The target is enoyl-CoA hydratase from Hoyosella subflava.

Target sequence: MLCNQITVAAENAQFIQYEVSRGLFPFGGGTVRWPLAAGTHNAYRYMLTGEPFDAAEAHRIGIVQQVVLATECLPAAIEMAQKIAMQAPLGVQAVLRNTRLAEARGSDAALGRLRREIVKIFLSKDIRRGLKAFQERRPARFEGN

Starting binder sequence: MLFIAIQVRDDPDGTAEIRLSVVEEKDLEAARAAAPPDDDTDTILVQFNGDKDAEIYIFRGNQ

Predicted complex (target, then binder):
């Protein structure tokens, strides 16, 4: 459900996991989220030192996907959400399901599922809607079936 | 049903970090329960409808 987060940050945002400086460790989920987003070594660089970093560094290492002015964060997030909401729901669901499977059970399990996922999409009404829109050079309208 | 949940924190310190996630639930009520607001966080749900005129629902975090 919430495992596939996209983050938009203001240019002035600050990021820190300082728990090791207080004899603790990042127990709020940072030891899972940051290595997945930034790679283990970038995550170690900040979680093991407790050092803060800014939005530009967060974007560079992959914790943040978009950096904007603070006043533009909500408009940018809504625009991104609307772009996702325009896509074929069955395709979005397949991306999330297969990515989640790879994370939970490894790449071989996810690769083994791909054929079943694509067959369901080829049997959908939305695949026809997409092909017709492409042939007619217009944006597609999808219904999730 | 699919939604994009946008969780917005109104922080007096001016920090603007917004997270988006895809929520798959059977209806709007279940989607709201899956991405609830809290005291200082609002939730915006953007419903998939296959175009840019998606339905948008806003749930305030305080009272």

All structures and outcomes here were computed, and none has been confirmed by experiment.

The first trial, E24->I, replaced a glutamate on the binder's second strand that hydrogen-bonded to the target's Q93. The variant was predicted to be less able to bind. Isoleucine still lay against Q93 but could not hydrogen-bond to it, a likely cost, and the binder's L2 and I4 lost some packing too. The starting binder remained the working design.

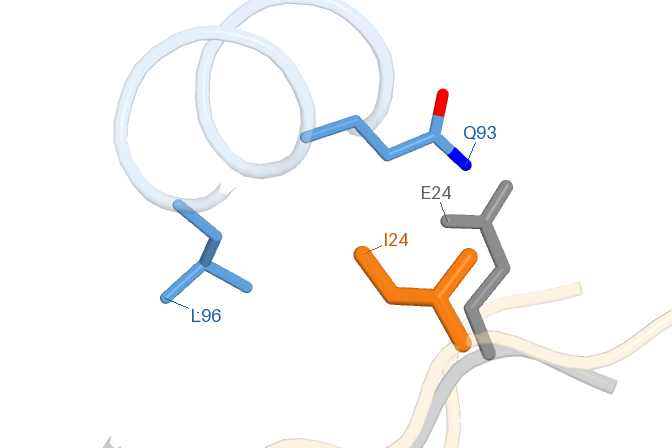
E24->I beside the target's Q93 and L96, with the old side chain in gray, the new one in orange and target residues in blue. Only one of the repeated predictions is pictured each time, with dashes for its possible hydrogen bonds; only those that persist from model to model count as bonds in the text.

Next came L2->I + I6->V + I18->L. The binder's L2 touched the target's P89, V92 and Q93, while its I6 and I18 covered a helix from C73 to A81. The predicted outcome was far looser binding, and the changes were dropped. No reliable pose emerged. Even conservative swaps alter shape, and together these may have spoiled the fit.

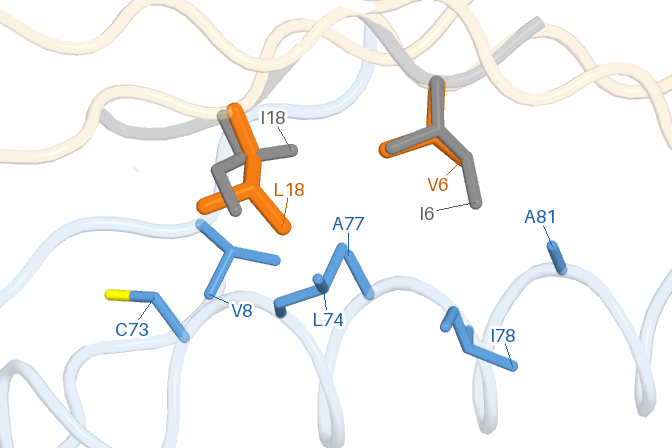
I18->L and I6->V, laid onto the earlier pose, with the target's V8, C73, L74, A77, I78 and A81.

V8->M lengthened a first-strand binder residue that only grazed the target's L74. The modelled complex held about as tightly as before, and V8 stayed. Methionine also just brushed L74, so the extra length apparently found little to grip.

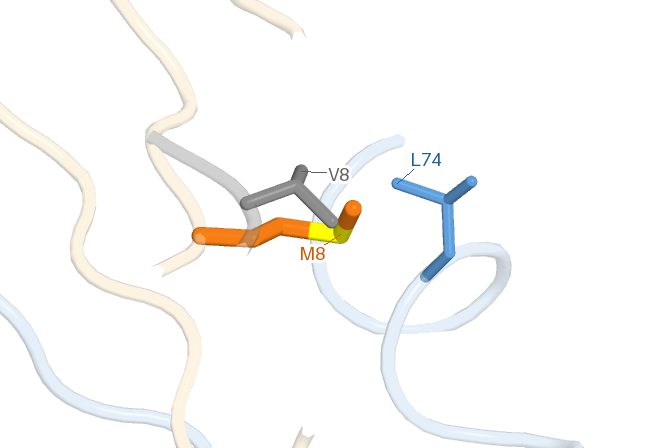
V8->M near the target's L74.

In E24->M + G50->Q + D51->V, the binder's E24 was changed along with two loop residues: G50, whose backbone hydrogen-bonded to the target's A85, and D51, which formed a salt bridge with its R141. This binder was expected to bind less readily and was set aside. All those polar links disappeared, which probably explains the result, though their separate costs are unknown.

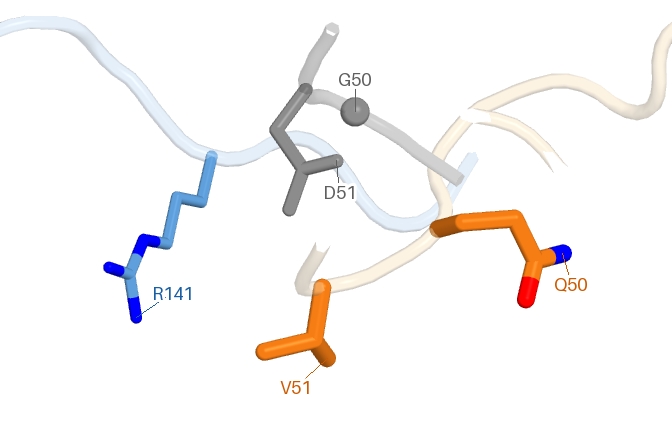
G50->Q and D51->V near the target's R141, with the old binder laid onto the new pose.

Q47->M altered a third-strand residue in marginal contact with the target's A85. Introducing it left predicted binding steady, and it was not kept. Methionine came no closer, suggesting that this side chain contributed little.

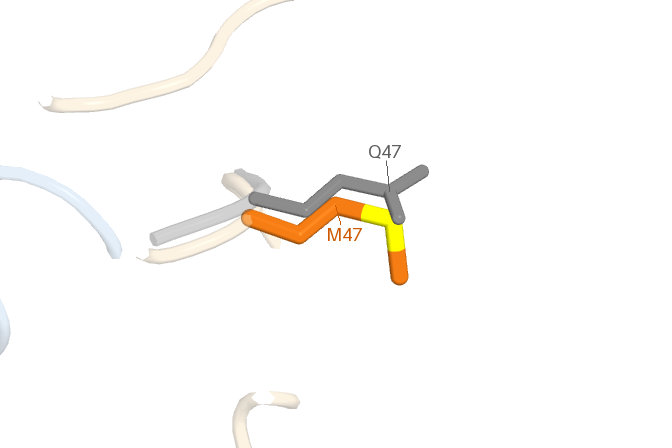
Q47->M, with no target residue close enough to be drawn.

L20->M involved a second-strand leucine that made a backbone hydrogen bond to the target's I6 and nestled against I6, A77, M80 and A81. The variant was predicted to be about as able to bind, so leucine stayed. Methionine preserved everything except the A81 contact, and one flexible hydrophobic side chain seemed to stand in for the other.

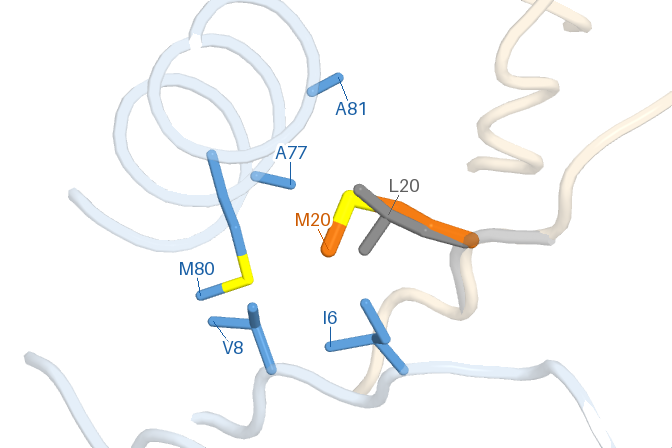
L20->M among the target's I6, V8, A77, M80 and A81.

I18->V trimmed a residue on the same strand that paired with the backbone of the target's V8 and touched C73, L74 and A77. The prediction was for tighter binding, and this became the working design. Valine kept the backbone bond and the C73 and A77 contacts but gave up L74, while the binder's T15 reached C73. A smaller, strand-friendly side chain may have let the binder settle closer.

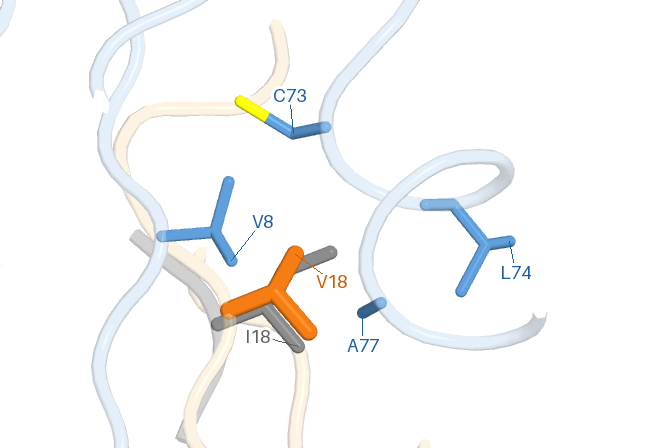
I18->V with the target's V8, C73, L74 and A77.

R19->M removed a positive charge from the binder that sat near the target's positively charged R33. The complex was computed to be about as tight as the working design's, and arginine was retained. Methionine only skimmed the target's I6 and T7. Any repulsion had presumably been minor.

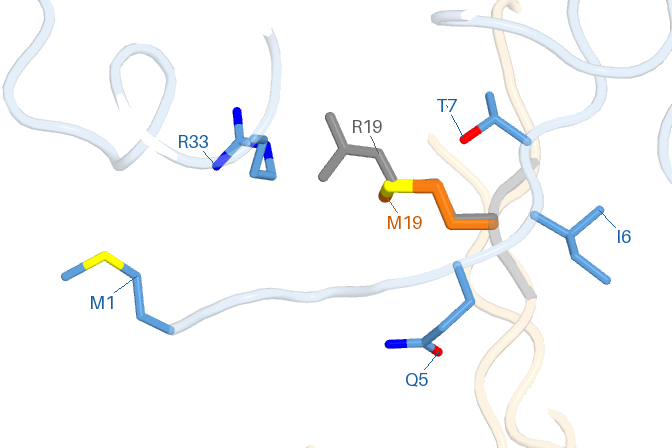
R19->M with the target's M1, Q5, I6, T7 and R33.

V18->Y + A34->Y + A35->E enlarged the valine resting on the target's C73 and A77, plus two alanines at the end of the binder's helix that hardly reached the target's L2. The binder was now predicted to bind less readily, and the changes were discarded. Y18 regained L74, but the binder's T15 lost C73, and the other new residues merely grazed the target's M1. Bulk at 18 may have undone valine's benefit, though it was not tested alone.

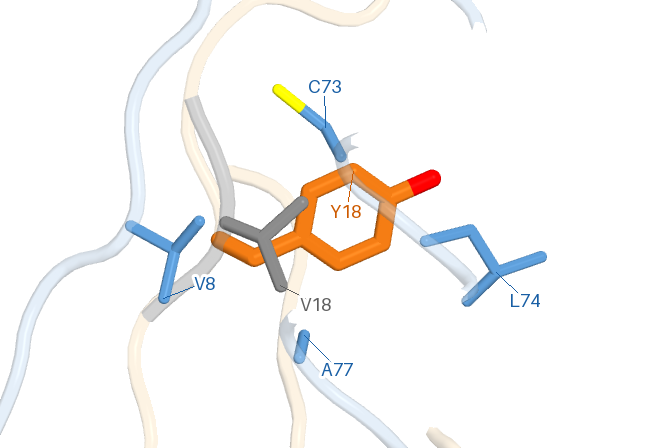
V18->Y with the target's V8, C73, L74 and A77.

I44->Y + N49->R + G50->A followed. The binder's I44 lay on the target's L74, N49 lightly touched A85 and F142, and G50 made its backbone bond to A85. With these introduced, modelled binding held steady, and the working design stood. Y44 still met L74, R49 barely reached A85, and A50 traded the hydrogen bond for packing on E143, perhaps an even exchange.

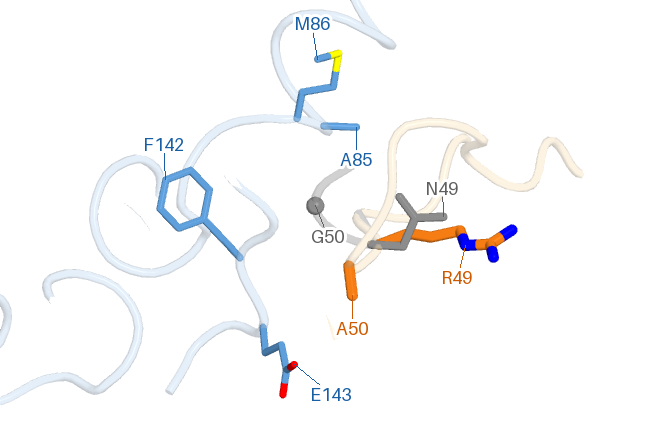
G50->A and N49->R near the target's A85, M86, F142 and E143.

L2->Q + I6->Y + E24->R changed the binder residues that touched the target's P89 and Q93, covered A77, I78 and A81, and hydrogen-bonded to Q93, respectively. The variant was predicted to be far less able to bind and was dropped. It had no dependable pose. Lost hydrophobicity, crowding against the helix and reversed charge were all possible causes.

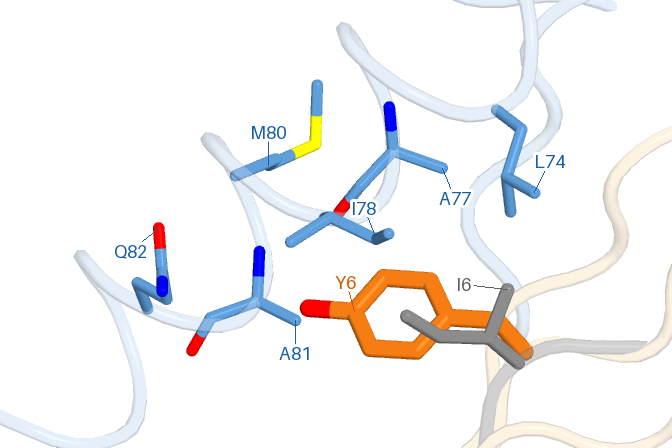
I6->Y, laid onto the earlier pose, with the target's L74, A77, I78, M80, A81 and Q82.

In I4->F + L20->T + D53->P, the binder's I4 had rested on the target's A81, I84 and A85, L20 had sat between the target's I6 and the neighboring helix, and D53, in a loop, had no consistent partner. The computed outcome was far tighter binding, making this the working design.

The pose shifted. F4 spanned the target's I84 and L96, T20 made its backbone bond to Q5 and touched T7, and P53 lay against E143. The binder's L2, I6 and V8 picked up the target's R97, M80 and C73, respectively, although some older contacts went. Plausibly the aromatic ring bridged two helices, threonine suited the strand pairing and proline stiffened the loop, but no single change can take the credit.

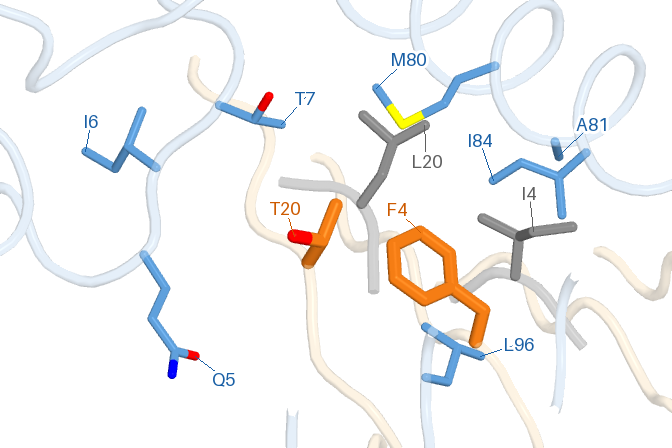
L20->T and I4->F with the target's Q5, I6, T7, M80, A81, I84 and L96.

T15->S + V22->I + D51->E came next. In the working design, T15 touched the target's N12, V22 touched R100, and D51 made a backbone hydrogen bond to G144. The complex was predicted to be much less tight, and the changes were not kept. No convincing pose was found, so contacts cannot explain why such mild swaps mattered.

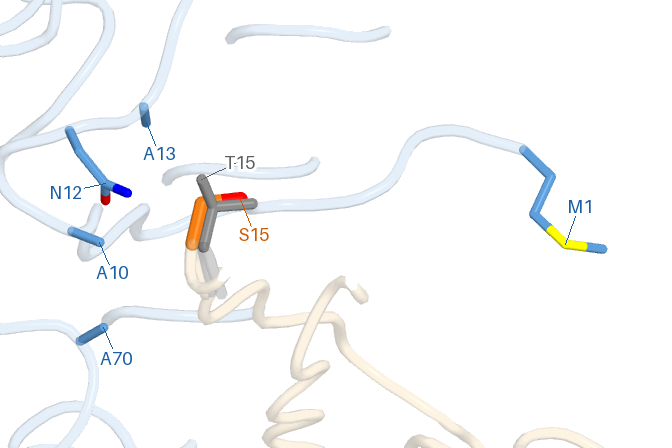
T15->S with the target's M1, A10, N12, A13 and A70.

E17->L + R19->M + D51->E paired that loop change with two on the second strand. The binder's E17 lay on the target's M1 and I6, while R19 now hydrogen-bonded to the backbone of the target's L2 and ran along N4, Q5 and I6. The variant was expected to bind far less readily and was set aside. The pose moved, leaving L17 on T7, M19 on Q5 and E51 scarcely touching E143, with the L2 and G144 bonds gone. Arginine, dispensable earlier, may have become important once the pose gave it a partner.

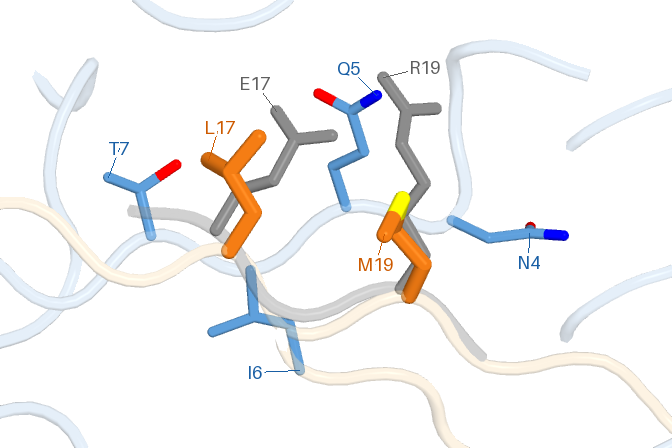
R19->M and E17->L with the target's N4, Q5, I6 and T7, the old binder laid onto the new pose.

R19->M + V22->I + D51->E recombined changes at the binder's contacts with the target's N-terminus, R100 and G144. Introducing them gave far looser predicted binding, and the working design was unchanged. No trustworthy pose resulted. D51->E was common to this trial and the previous two, which made it a suspect, but it never appeared alone.

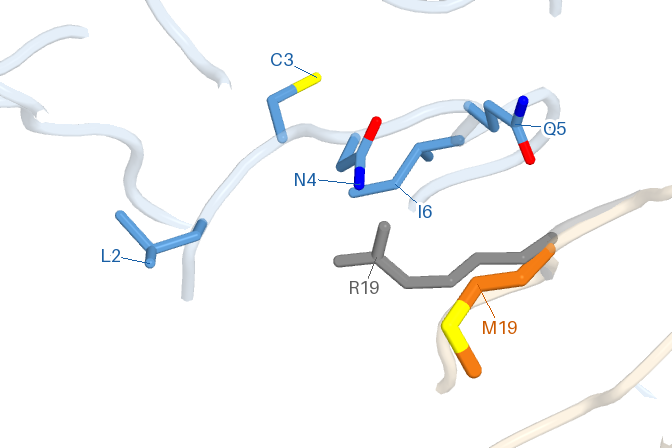
R19->M, laid onto the earlier pose, with the target's L2, C3, N4, Q5 and I6.

R19->Q + V46->P + P53->L replaced the same arginine, a third-strand valine resting on the target's A81 and A85, and the proline against E143. The variant was predicted to be much less able to bind and was dropped. It did not settle into a clear pose. Proline lacks the backbone NH used in sheet pairing, so it may have disrupted the strand, alongside any cost from the other changes.

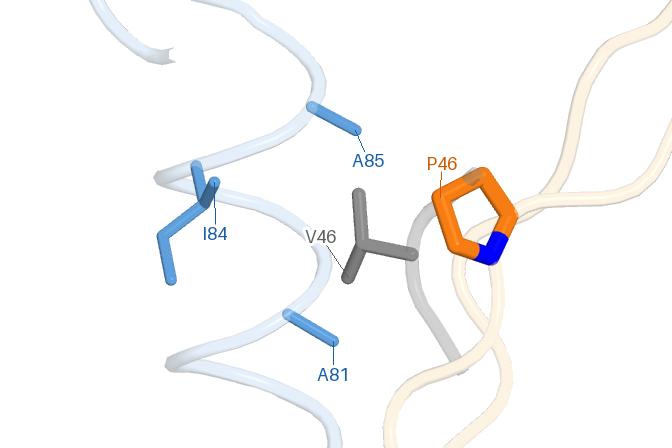
V46->P, laid onto the earlier pose, with the target's A81, I84 and A85.

In E24->R + I44->L + P53->A, the binder's E24 had formed salt bridges with the target's R97 and R100, I44 had touched A77 and I78, and P53 had touched E143. The prediction was for far looser binding, and the changes were discarded. The binder docked differently, with R24 lacking a stable partner, L44 on A81, I84 and A85, and A53 faintly touching T7 to A9 and C73. Placing a positive charge opposite two arginines probably contributed.

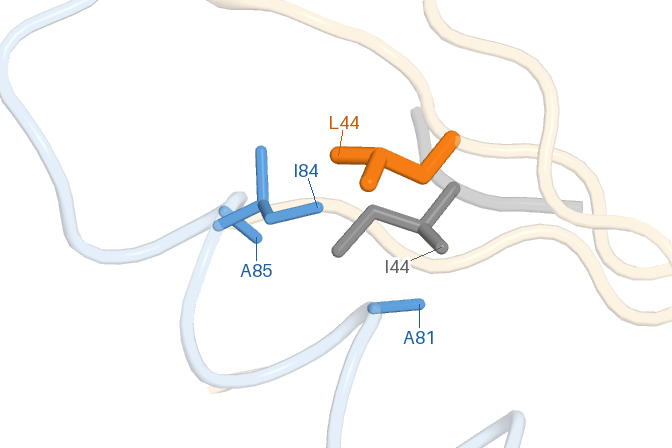
I44->L with the target's A81, I84 and A85, the old binder laid onto the new pose.

The best design overall carried I4->F + I18->V + L20->T + D53->P. It had a confidently modelled interface and was predicted to bind far better than the start.

Final binder sequence: MLFFAIQVRDDPDGTAEVRTSVVEEKDLEAARAAAPPDDDTDTILVQFNGDKPAEIYIFRGNQ

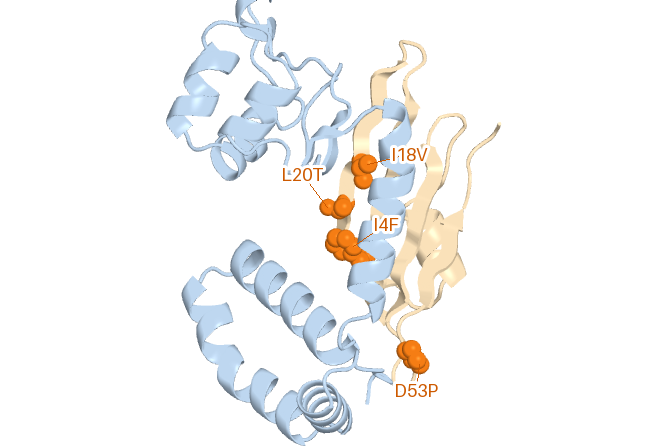
The final complex, with the target in pale blue, the binder in pale orange and side chains that differ from the start as orange spheres.

For this target, the predictions favor a binder that pairs a strand with the target's Q5 to A10, through the backbones of binder positions 16, 18 and 20, and lays hydrophobic side chains across the helices from C73 to L96. Binder residues L2, F4, I6, V8, I44, V46 and F48 supply much of that packing. A small branched side chain suits position 18, the only place where a lone change improved the prediction, while an aromatic at 4, threonine at 20 and proline at 53 are supported as a set.

Around the edges, the predictions favor glutamate at binder position 24 facing the target's R97 and R100, arginine at 19 reaching its N-terminal backbone, and the D51 to P53 loop kept against E143 and G144. They argue against a hydrophobic residue at 24 and offer no reward for methionine at 8 or 47. More tentatively, since these changes came in combinations, they disfavor a positive charge at 24, bulky rings at 6 or 18, proline within the third strand and glutamate at 51.